Engineering a nanobody against a Clostridium DUF86 protein

The target is a DUF86 domain-containing protein from Clostridium, and the sequence used here may be a single domain of it. The site is a helical surface that mixes aromatic and aliphatic side chains with glutamates and other polar groups. The binder is a nanobody (VHH) of 126 residues.

Target sequence: MNEQFEALKSVKEYMVNLINGIERAVEYFQAGEERKACELISPITEGIQWMSEALMLTKNIHHQDITLQDMNEKLKEIVEAFENEDFILIADLFEYELKPILEDIQKNINKVVVS

Starting nanobody: QVQLVESGGGLVQAGDSLRLSCAASGRSLSNMAGGWFRQALGKEREFVAVISWDGSSTYYTDSVKGRFTISRDNAKNTVYLQMNSLKPEDTAVYYCARNPPSGRAAALDELFYVYWGQGTQVTVSS

Here is the predicted structure of the unmutated complex.
């Protein structure tokens, strides 16, 4: 129980960095700095994968199963857009699809992990 | 509340060695990577070194390879940076930082570090 709660505290803290990373990538796309934006895709994906694993291990506390499925579907769309070099679509998926999902997760985790 | 405190900085001469320590308190961070960054006066903060949570992987920026060694002692909740053959170019404020085990790409980028120390000054005179 305490280990699950500590894992959620780490998720709560890390999600601030994840969302900031996504915002930075969107800013780079909007500035035409597509190489810099694409360099953030790997660390964002790695962070989301870690977060998803931690949330699955603690799902009895927060019940985010459906939201995690939505997030995985958006990651697949982002990978496909990257393979097609559709940088406008990648930026839209980050800002209007992925970021809101993460913000919803963050809001719910913040309610569960009251400091 | 998690806090990181760096120690071991100071003024030394070129060619000398220093060992920086980064002690964490508040809770155990044995499941997190440990990193060192530095910021020279008038420059942006840059990556120096990282060690994975279990100590199995390390990575260094090119300018310090062969001279610096990162290590960790999870029983003491501490990460270390052994700095040998110091050069005036190594003069900077050194910051320790920790992040979850989120992968190698995230470990190199300061945006993905959750906890940061206050920094310790290292000055290398010629």
């Amino acid at each position: 129980m305490n280990e699950q709660f500590e894992a959620l505290k780490s998720v709560k803290e890390y999600m601030v960095n994840l969302i900031n990373g996504i915002e930075r990538a969107v800013e780079y796309f909007q500035a035409g700095e597509e190489r810099k934006a694409c360099e953030l895709i790997s660390p964002i994906t790695e962070g989301i994968q870690w977060m998803s694993e931690a949330l699955m291990l603690t799902k009895n506390i927060h019940h985010q199963d459906i939201t995690l499925q939505d997030m995985n579907e958006k990651l697949k769309e982002i990978v496909e857009a990257f393979e097609n070099e559709d940088f406008i679509l990648i930026a839209d998926l980050f800002e209007y699809e992925l970021k809101p999902i993460l913000e919803d997760i963050q809001k719910n985790i913040n309610k569960v992990v009251v400091s | 509340q998690v806090q990181l405190v760096e120690s071991g900085g100071g003024l030394v001469q070129a060619g000398d060695s220093l060992r920086l320590s980064c002690a964490a308190s508040g809770r155990s961070l044995s499941n997190m990577a440990g990193g060192w960054f530095r910021q020279a006066l008038g420059k942006e903060r840059e990556f120096v070194a990282v060690i994975s949570w279990d100590g199995s992987s390390t990575y260094y920026t090119d300018s310090v390879k062969g001279r610096f060694t990162i290590s960790r002692d999870n029983a003491k909740n501490t990460v270390y940076l052994q700095m040998n053959s110091l050069k005036p170019e190594d003069t900077a404020v050194y910051y320790c930082a920790r992040n979850p085990p989120s992968g190698r790409a995230a470990a190199l980028d300061e945006l993905f570090y959750v906890y940061w120390g206050q920094g310790t000054q290292v000055t290398v005179s010629s």

Residues are numbered sequentially along each chain, not by an antibody scheme. All structures and effects described here come from computation, not from experiment.

The starting nanobody meets the target mainly through its CDR3 loop. Its P100 and P101 rest on target W50, and its F112 sits among target Y14, L40, P43 and I44. The loop's backbone forms hydrogen bonds with target E46 and N17, while binder Y115 bonds to target E13. From CDR1, R27 forms salt bridges with target E6 and E13. This design is the first lead, and each mutant is made from, and compared with, the current lead.

Mutant 1. The F112S/V114L mutant shows greatly reduced predicted binding. In the current lead, F112 covers a hydrophobic patch, and V114 lies against target E13 and Y14. The mutant cannot be placed reliably on the target, so its contacts are unknown. Replacing a phenyl ring with a small polar group plausibly leaves the patch uncovered, although V114L may share the blame.

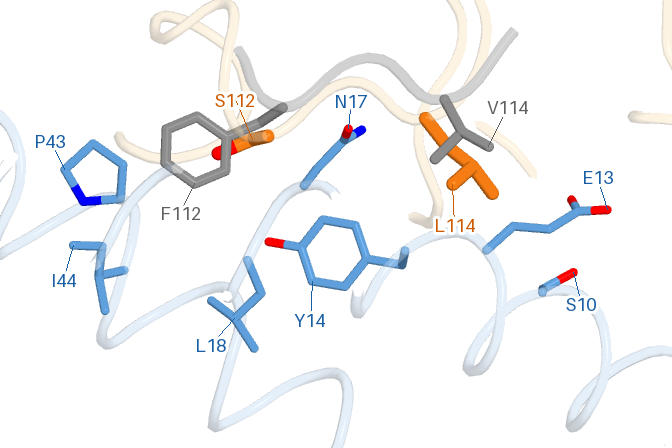
The F112S and V114L edits near target E13, Y14, P43 and I44, with old side chains in gray, new ones in orange and target residues in blue. Only one of the repeated predictions is pictured each time, with dashes for its possible hydrogen bonds; only those that persist from model to model count as bonds in the text.

Mutant 2. For S102L with Y113F, predicted affinity is severely compromised. Binder S102 has no stable partner, whereas leucine reaches target Y14 and W50. Binder position 113 loses its hydroxyl but keeps its backbone hydrogen bond to target N17. These contacts do not explain the loss, and they show that added packing does not guarantee a better design.

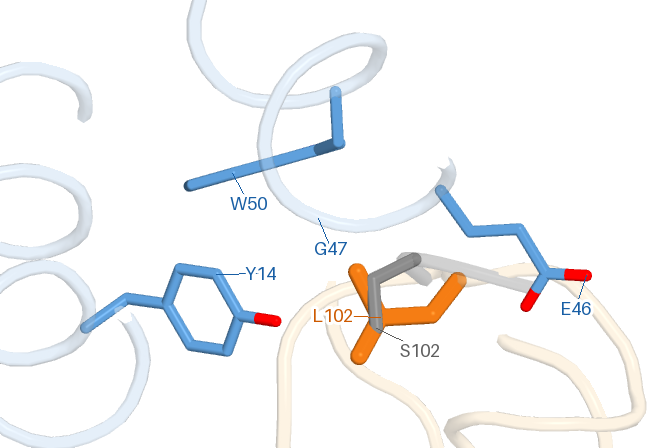
The S102L edit with target Y14, E46, G47 and W50.

Mutant 3. A105R brings a decline in modelled affinity from the current lead. The alanine lies against target S42 and P43 and bonds through its backbone to target E46. Arginine keeps all of this and also leans on E46, but forms no salt bridge. A long, charged side chain may cost more to immobilize and desolvate here than it repays.

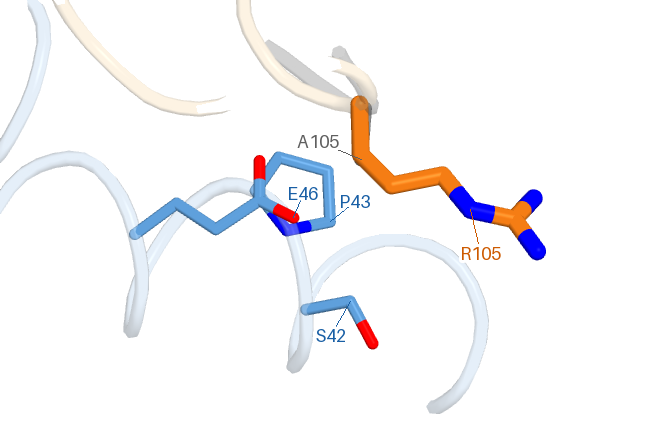
The A105R edit with target S42, P43 and E46.

Mutant 4. The expected effect of G103K with F112V on affinity is strongly detrimental. Binder G103 only grazes target E46, while F112 spans the hydrophobic patch, and no dependable complex emerges once both are replaced. Valine is nonpolar but may be too short to stand in for the ring. Its effect cannot be separated from that of the lysine.

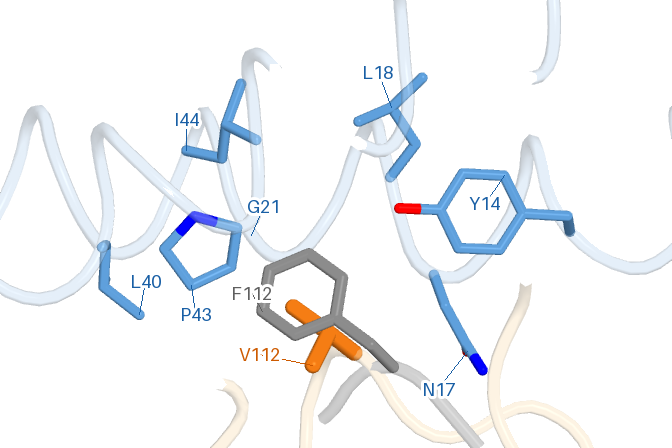
The F112V edit with target Y14, L40, P43, I44 and their neighbours.

Mutant 5. According to the model, G103Y likely diminishes binding. The glycine's marginal contact with target E46 disappears, and the tyrosine finds no lasting partner, although binder F112 gains contact with target G21. Glycine allows backbone angles that other residues resist, so its role may be to shape the loop.

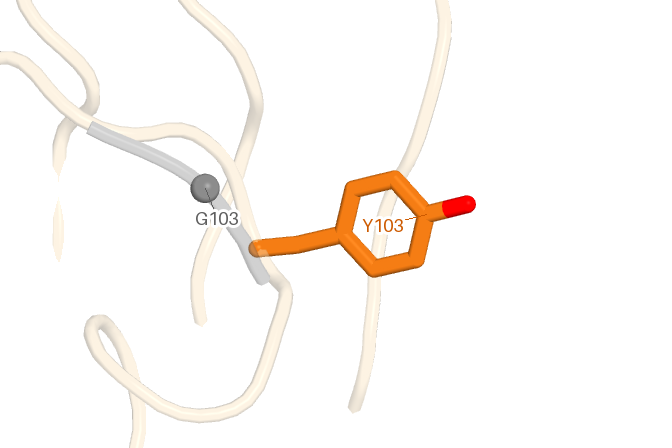
The G103Y edit, with the old binder overlaid on the new pose and no target residue near enough to draw.

Mutant 6. With G103Y and Y115R, predicted affinity sinks far below that of the current lead. Binder Y103 again has no stable contact. Binder Y115 both packs against target E13 and hydrogen-bonds to it, and arginine exchanges these interactions for a salt bridge. Because the loss exceeds that of G103Y alone, Y115R appears to do further harm despite the complementary charge.

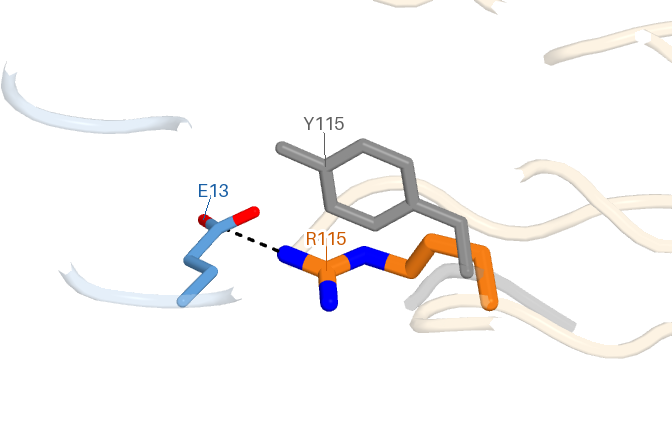
The Y115R edit with target E13.

Mutant 7. The S102W/D109F mutant shows essentially unchanged predicted binding. Tryptophan, like the serine before it, makes no persistent contact. Binder D109 only brushes target L40, whereas phenylalanine lies across target E39, L40 and P43. Nearby, binder F112 trades target Y14 for L18 and G21, and takes over binder L111's backbone bond to target N17. Gains and losses may cancel, and neither edit is kept.

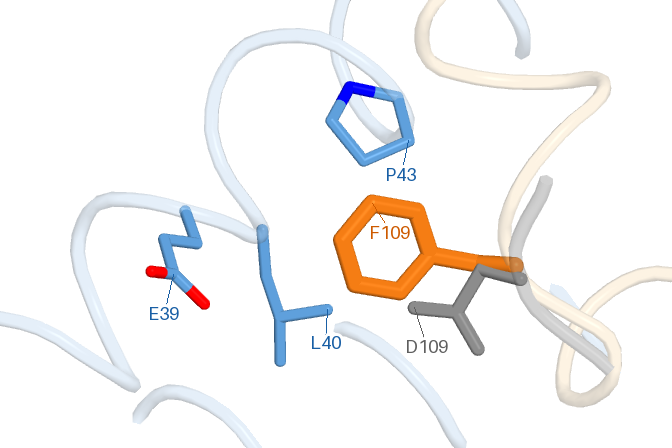
The D109F edit with target E39, L40 and P43.

Mutant 8. For Y113L, predicted affinity is compromised. The backbone bond from this position to target N17 survives, but its neighbours shift. Binder F112 leaves target Y14 for L18 and replaces binder L111 in bonding to N17, while L111 gains target G21. The tyrosine may help hold the loop in shape, although similar shifts carry no net penalty in mutant 7.

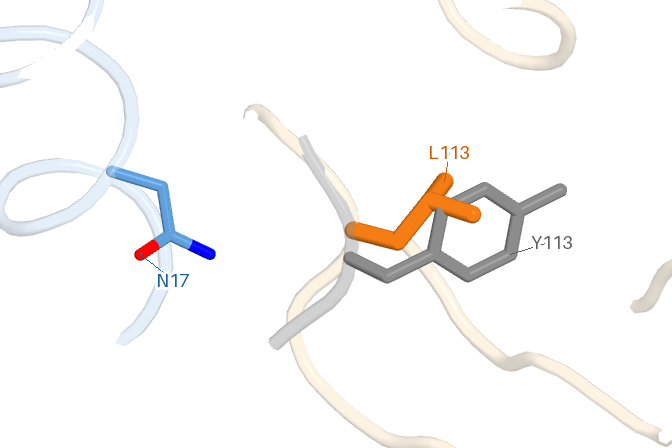
The Y113L edit with target N17.

Mutant 9. S102R with G103S brings a steep decline in modelled affinity from the current lead. Neither original residue makes much contact, and the mutant has no trustworthy bound structure, so contacts offer no explanation. Losing the glycine may strain the loop, and arginine may fit poorly beside it.

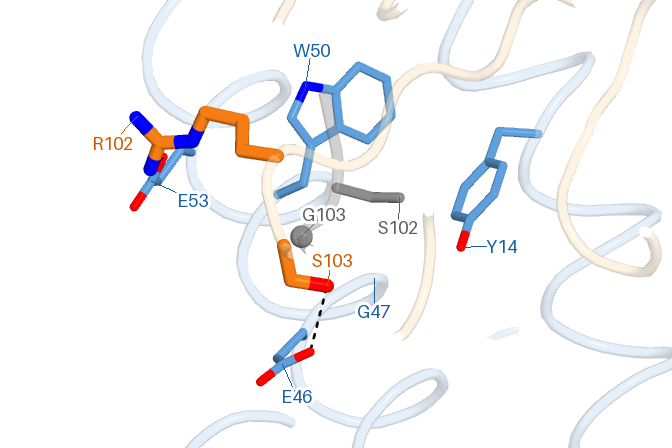
The S102R and G103S edits with target Y14, E46, G47, W50 and E53.

Mutant 10. The expected effect of P100H with D109F on affinity is beneficial. Histidine keeps the proline's contacts with target Y14 and W50, reaches target S10, and adds a hydrogen bond to target E13. Binder F109 again covers target E39, L40 and P43. Elsewhere, binder S102 gains target W50 and binder F112 gains target L18 and G21, while binder R27 and V114 lose target E6 and Y14, respectively. Histidine, a ring that can both pack and hydrogen-bond, is a plausible source of the gain, but neither edit is tested alone. Both are carried forward in the new lead.

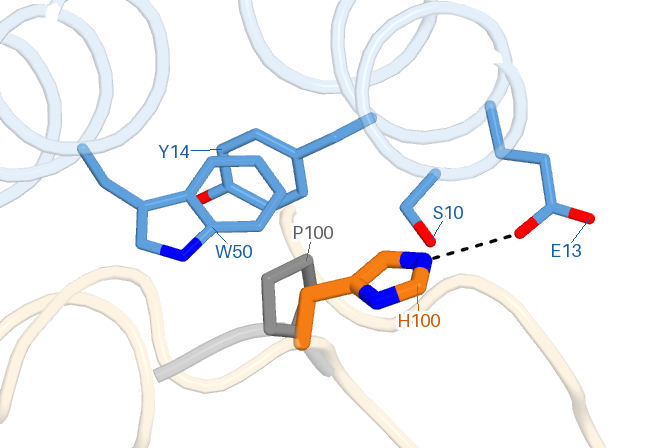
The P100H edit with target S10, E13, Y14 and W50.

Mutant 11. According to the model, N99G with F109T likely diminishes binding severely. In the current lead, N99 only skims target Y14, and F109 covers target E39, L40 and P43. The mutant settles into no reliable pose. Threonine offers less packing surface, and glycine may loosen the base of CDR3, but the two effects cannot be told apart.

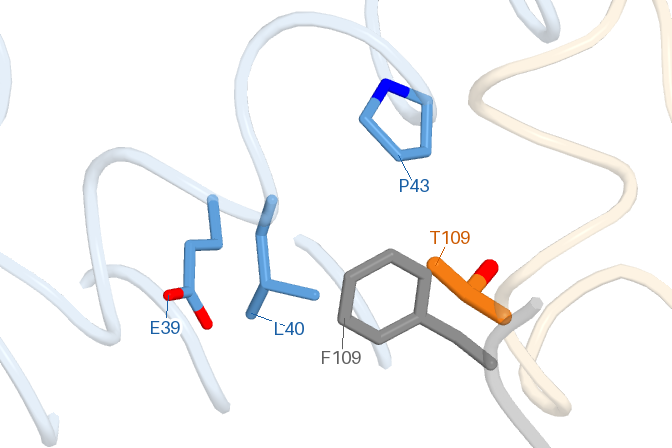
The F109T edit with target E39, L40 and P43.

Mutant 12. With F109W and F112M, predicted affinity falls far below that of the current lead. Tryptophan keeps target L40 and P43 but loses E39. Methionine keeps target Y14, L18 and P43 but loses G21 and I44, and binder S102 no longer packs against target Y14. Both replacements are hydrophobic, which suggests that this surface is sensitive to shape as well.

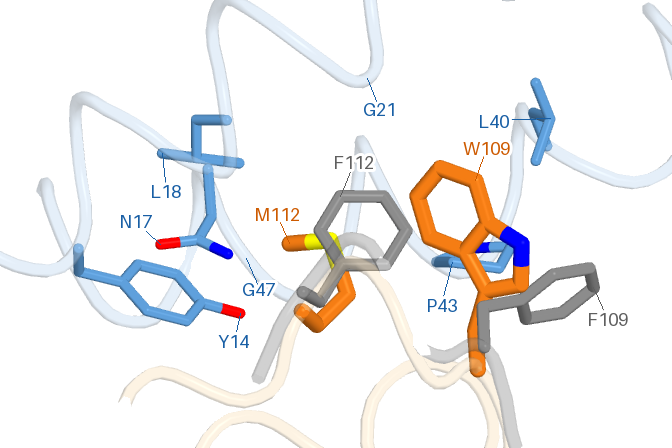
The F109W and F112M edits with target Y14, L18, G21, L40, P43 and their neighbours.

Mutant 13. The N99M mutant shows improved predicted binding. Methionine, like asparagine, makes only glancing contact with target Y14, and binder F112 loses its contact with target L18. The interface contacts therefore do not account for the gain, which may come from better support at the base of the loop. N99M joins P100H and D109F in the current lead.

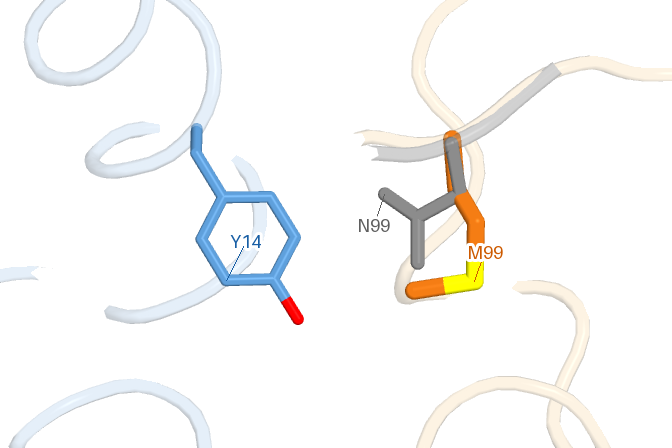
The N99M edit with target Y14.

Mutant 14. For S102R with F112R, predicted affinity is severely compromised. In the current lead, S102 hydrogen-bonds to target Y14 and touches both Y14 and W50, while F112 rests on target Y14, G21 and P43. The mutant yields no credible complex. Burying charge against these largely nonpolar surfaces is probably costly, and either arginine could be responsible.

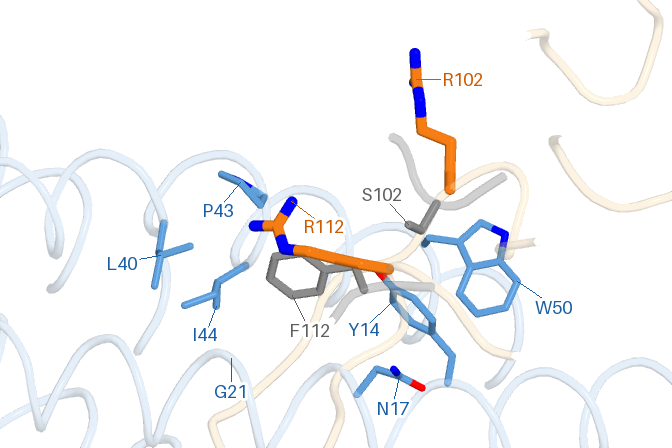
The S102R and F112R edits, overlaid on the earlier design's pose, with target Y14, G21, P43, W50 and their neighbours.

Mutant 15. S102D with L111I brings a decline in modelled affinity from the current lead. Aspartate keeps the hydrogen bond to target Y14 but gives up packing on Y14 and W50, and lies against target E46. Isoleucine preserves the leucine's contacts with target N17 and R24 and adds N20, while binder P101 gains a backbone bond to target W50. Repulsion between the aspartate and glutamate is a likely cause, although the edits are not separated.

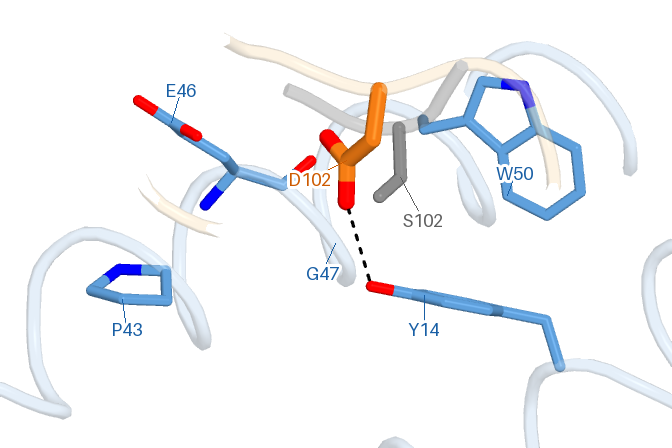
The S102D edit with target Y14, P43, E46, G47 and W50.

Mutant 16. The expected effect of S102V with F109N on affinity is beneficial. Valine gives up the serine's hydrogen bond but packs against target Y14, E46 and W50 without introducing a charge. Asparagine loses the phenylalanine's broad contact and only brushes target L40, which binder F112 now reaches. A compact nonpolar residue seems to suit binder position 102, and a ring at 109 appears dispensable in this setting. Neither edit can be credited alone, and both enter the current lead.

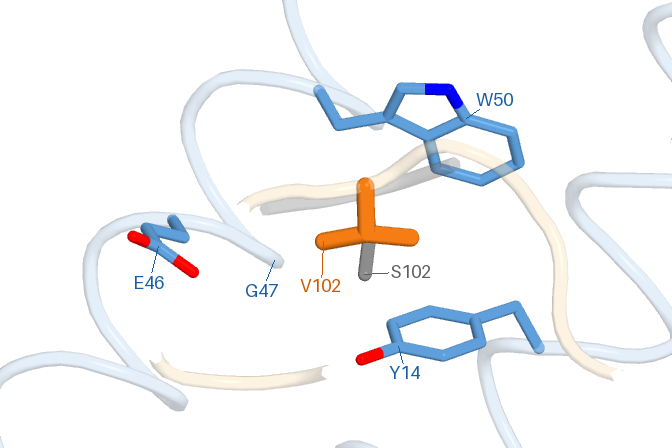
The S102V edit with target Y14, E46, G47 and W50.

Mutant 17. With H100V, predicted affinity drops far below that of the current lead. Valine still touches target Y14 and W50, but loses the contact with target S10 and the hydrogen bond to target E13. Binder V114 also leaves E13, while binder F112 gains target I44. This single edit suggests that hydrophobic packing alone cannot replace the histidine's reach and polar bond.

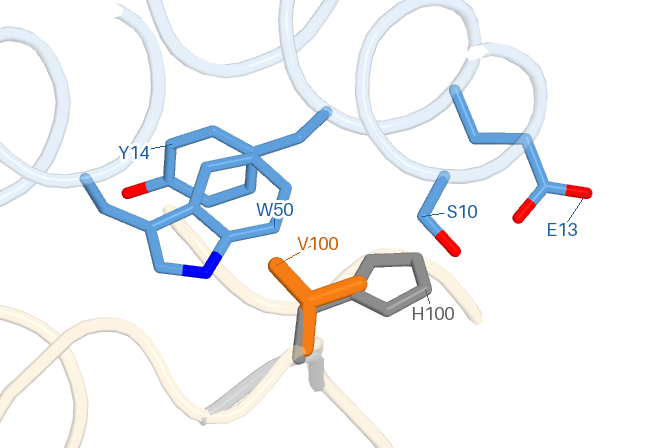
The H100V edit with target S10, E13, Y14 and W50.

The best design overall is mutant 16, which is predicted to bind far better than the starting nanobody. Relative to the start, it carries N99M, P100H, S102V and D109N.

Final nanobody: QVQLVESGGGLVQAGDSLRLSCAASGRSLSNMAGGWFRQALGKEREFVAVISWDGSSTYYTDSVKGRFTISRDNAKNTVYLQMNSLKPEDTAVYYCARMHPVGRAAALNELFYVYWGQGTQVTVSS

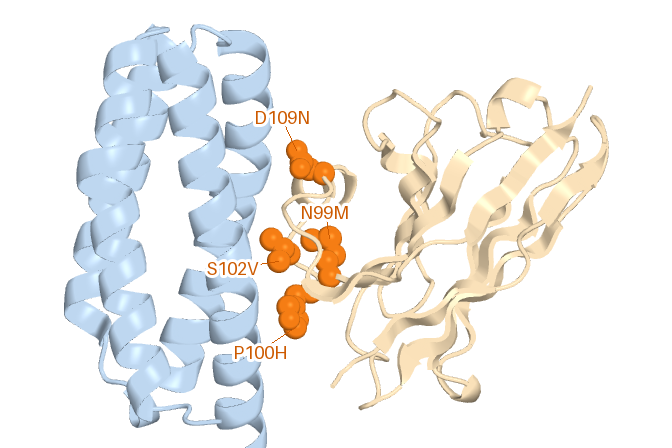
The final complex, with the target in pale blue, the binder in pale orange and the side chains that differ from the start as orange spheres.

The predictions favor a binder whose CDR3 covers the target's nonpolar surface while hydrogen-bonding to the polar groups around it. At binder position 100 they favor histidine, which packs against target Y14 and W50 and bonds to target E13. At 102, a compact, uncharged valine suits the same aromatic pair. At 112 they favor phenylalanine against target Y14, G21, L40 and P43: every mutant that replaces it fares far worse, though each carries a second edit. Binder Y115 and R27 also engage target E13, and backbone bonds tie binder residues 104 to 106 to target E46, and 111 and 113 to target N17.

Among the binder's supporting positions, the predictions favor methionine at 99, glycine at 103, alanine at 105 and tyrosine at 113, while 109 can hold either asparagine or phenylalanine. They disfavor arginine at 105 and 115 and, on the evidence of paired edits, charged residues at 102 and arginine at 112. Although the site carries several glutamates, no mutant with an added arginine is predicted to bind better, so close fit and well-placed hydrogen bonds appear to matter more here than extra positive charge.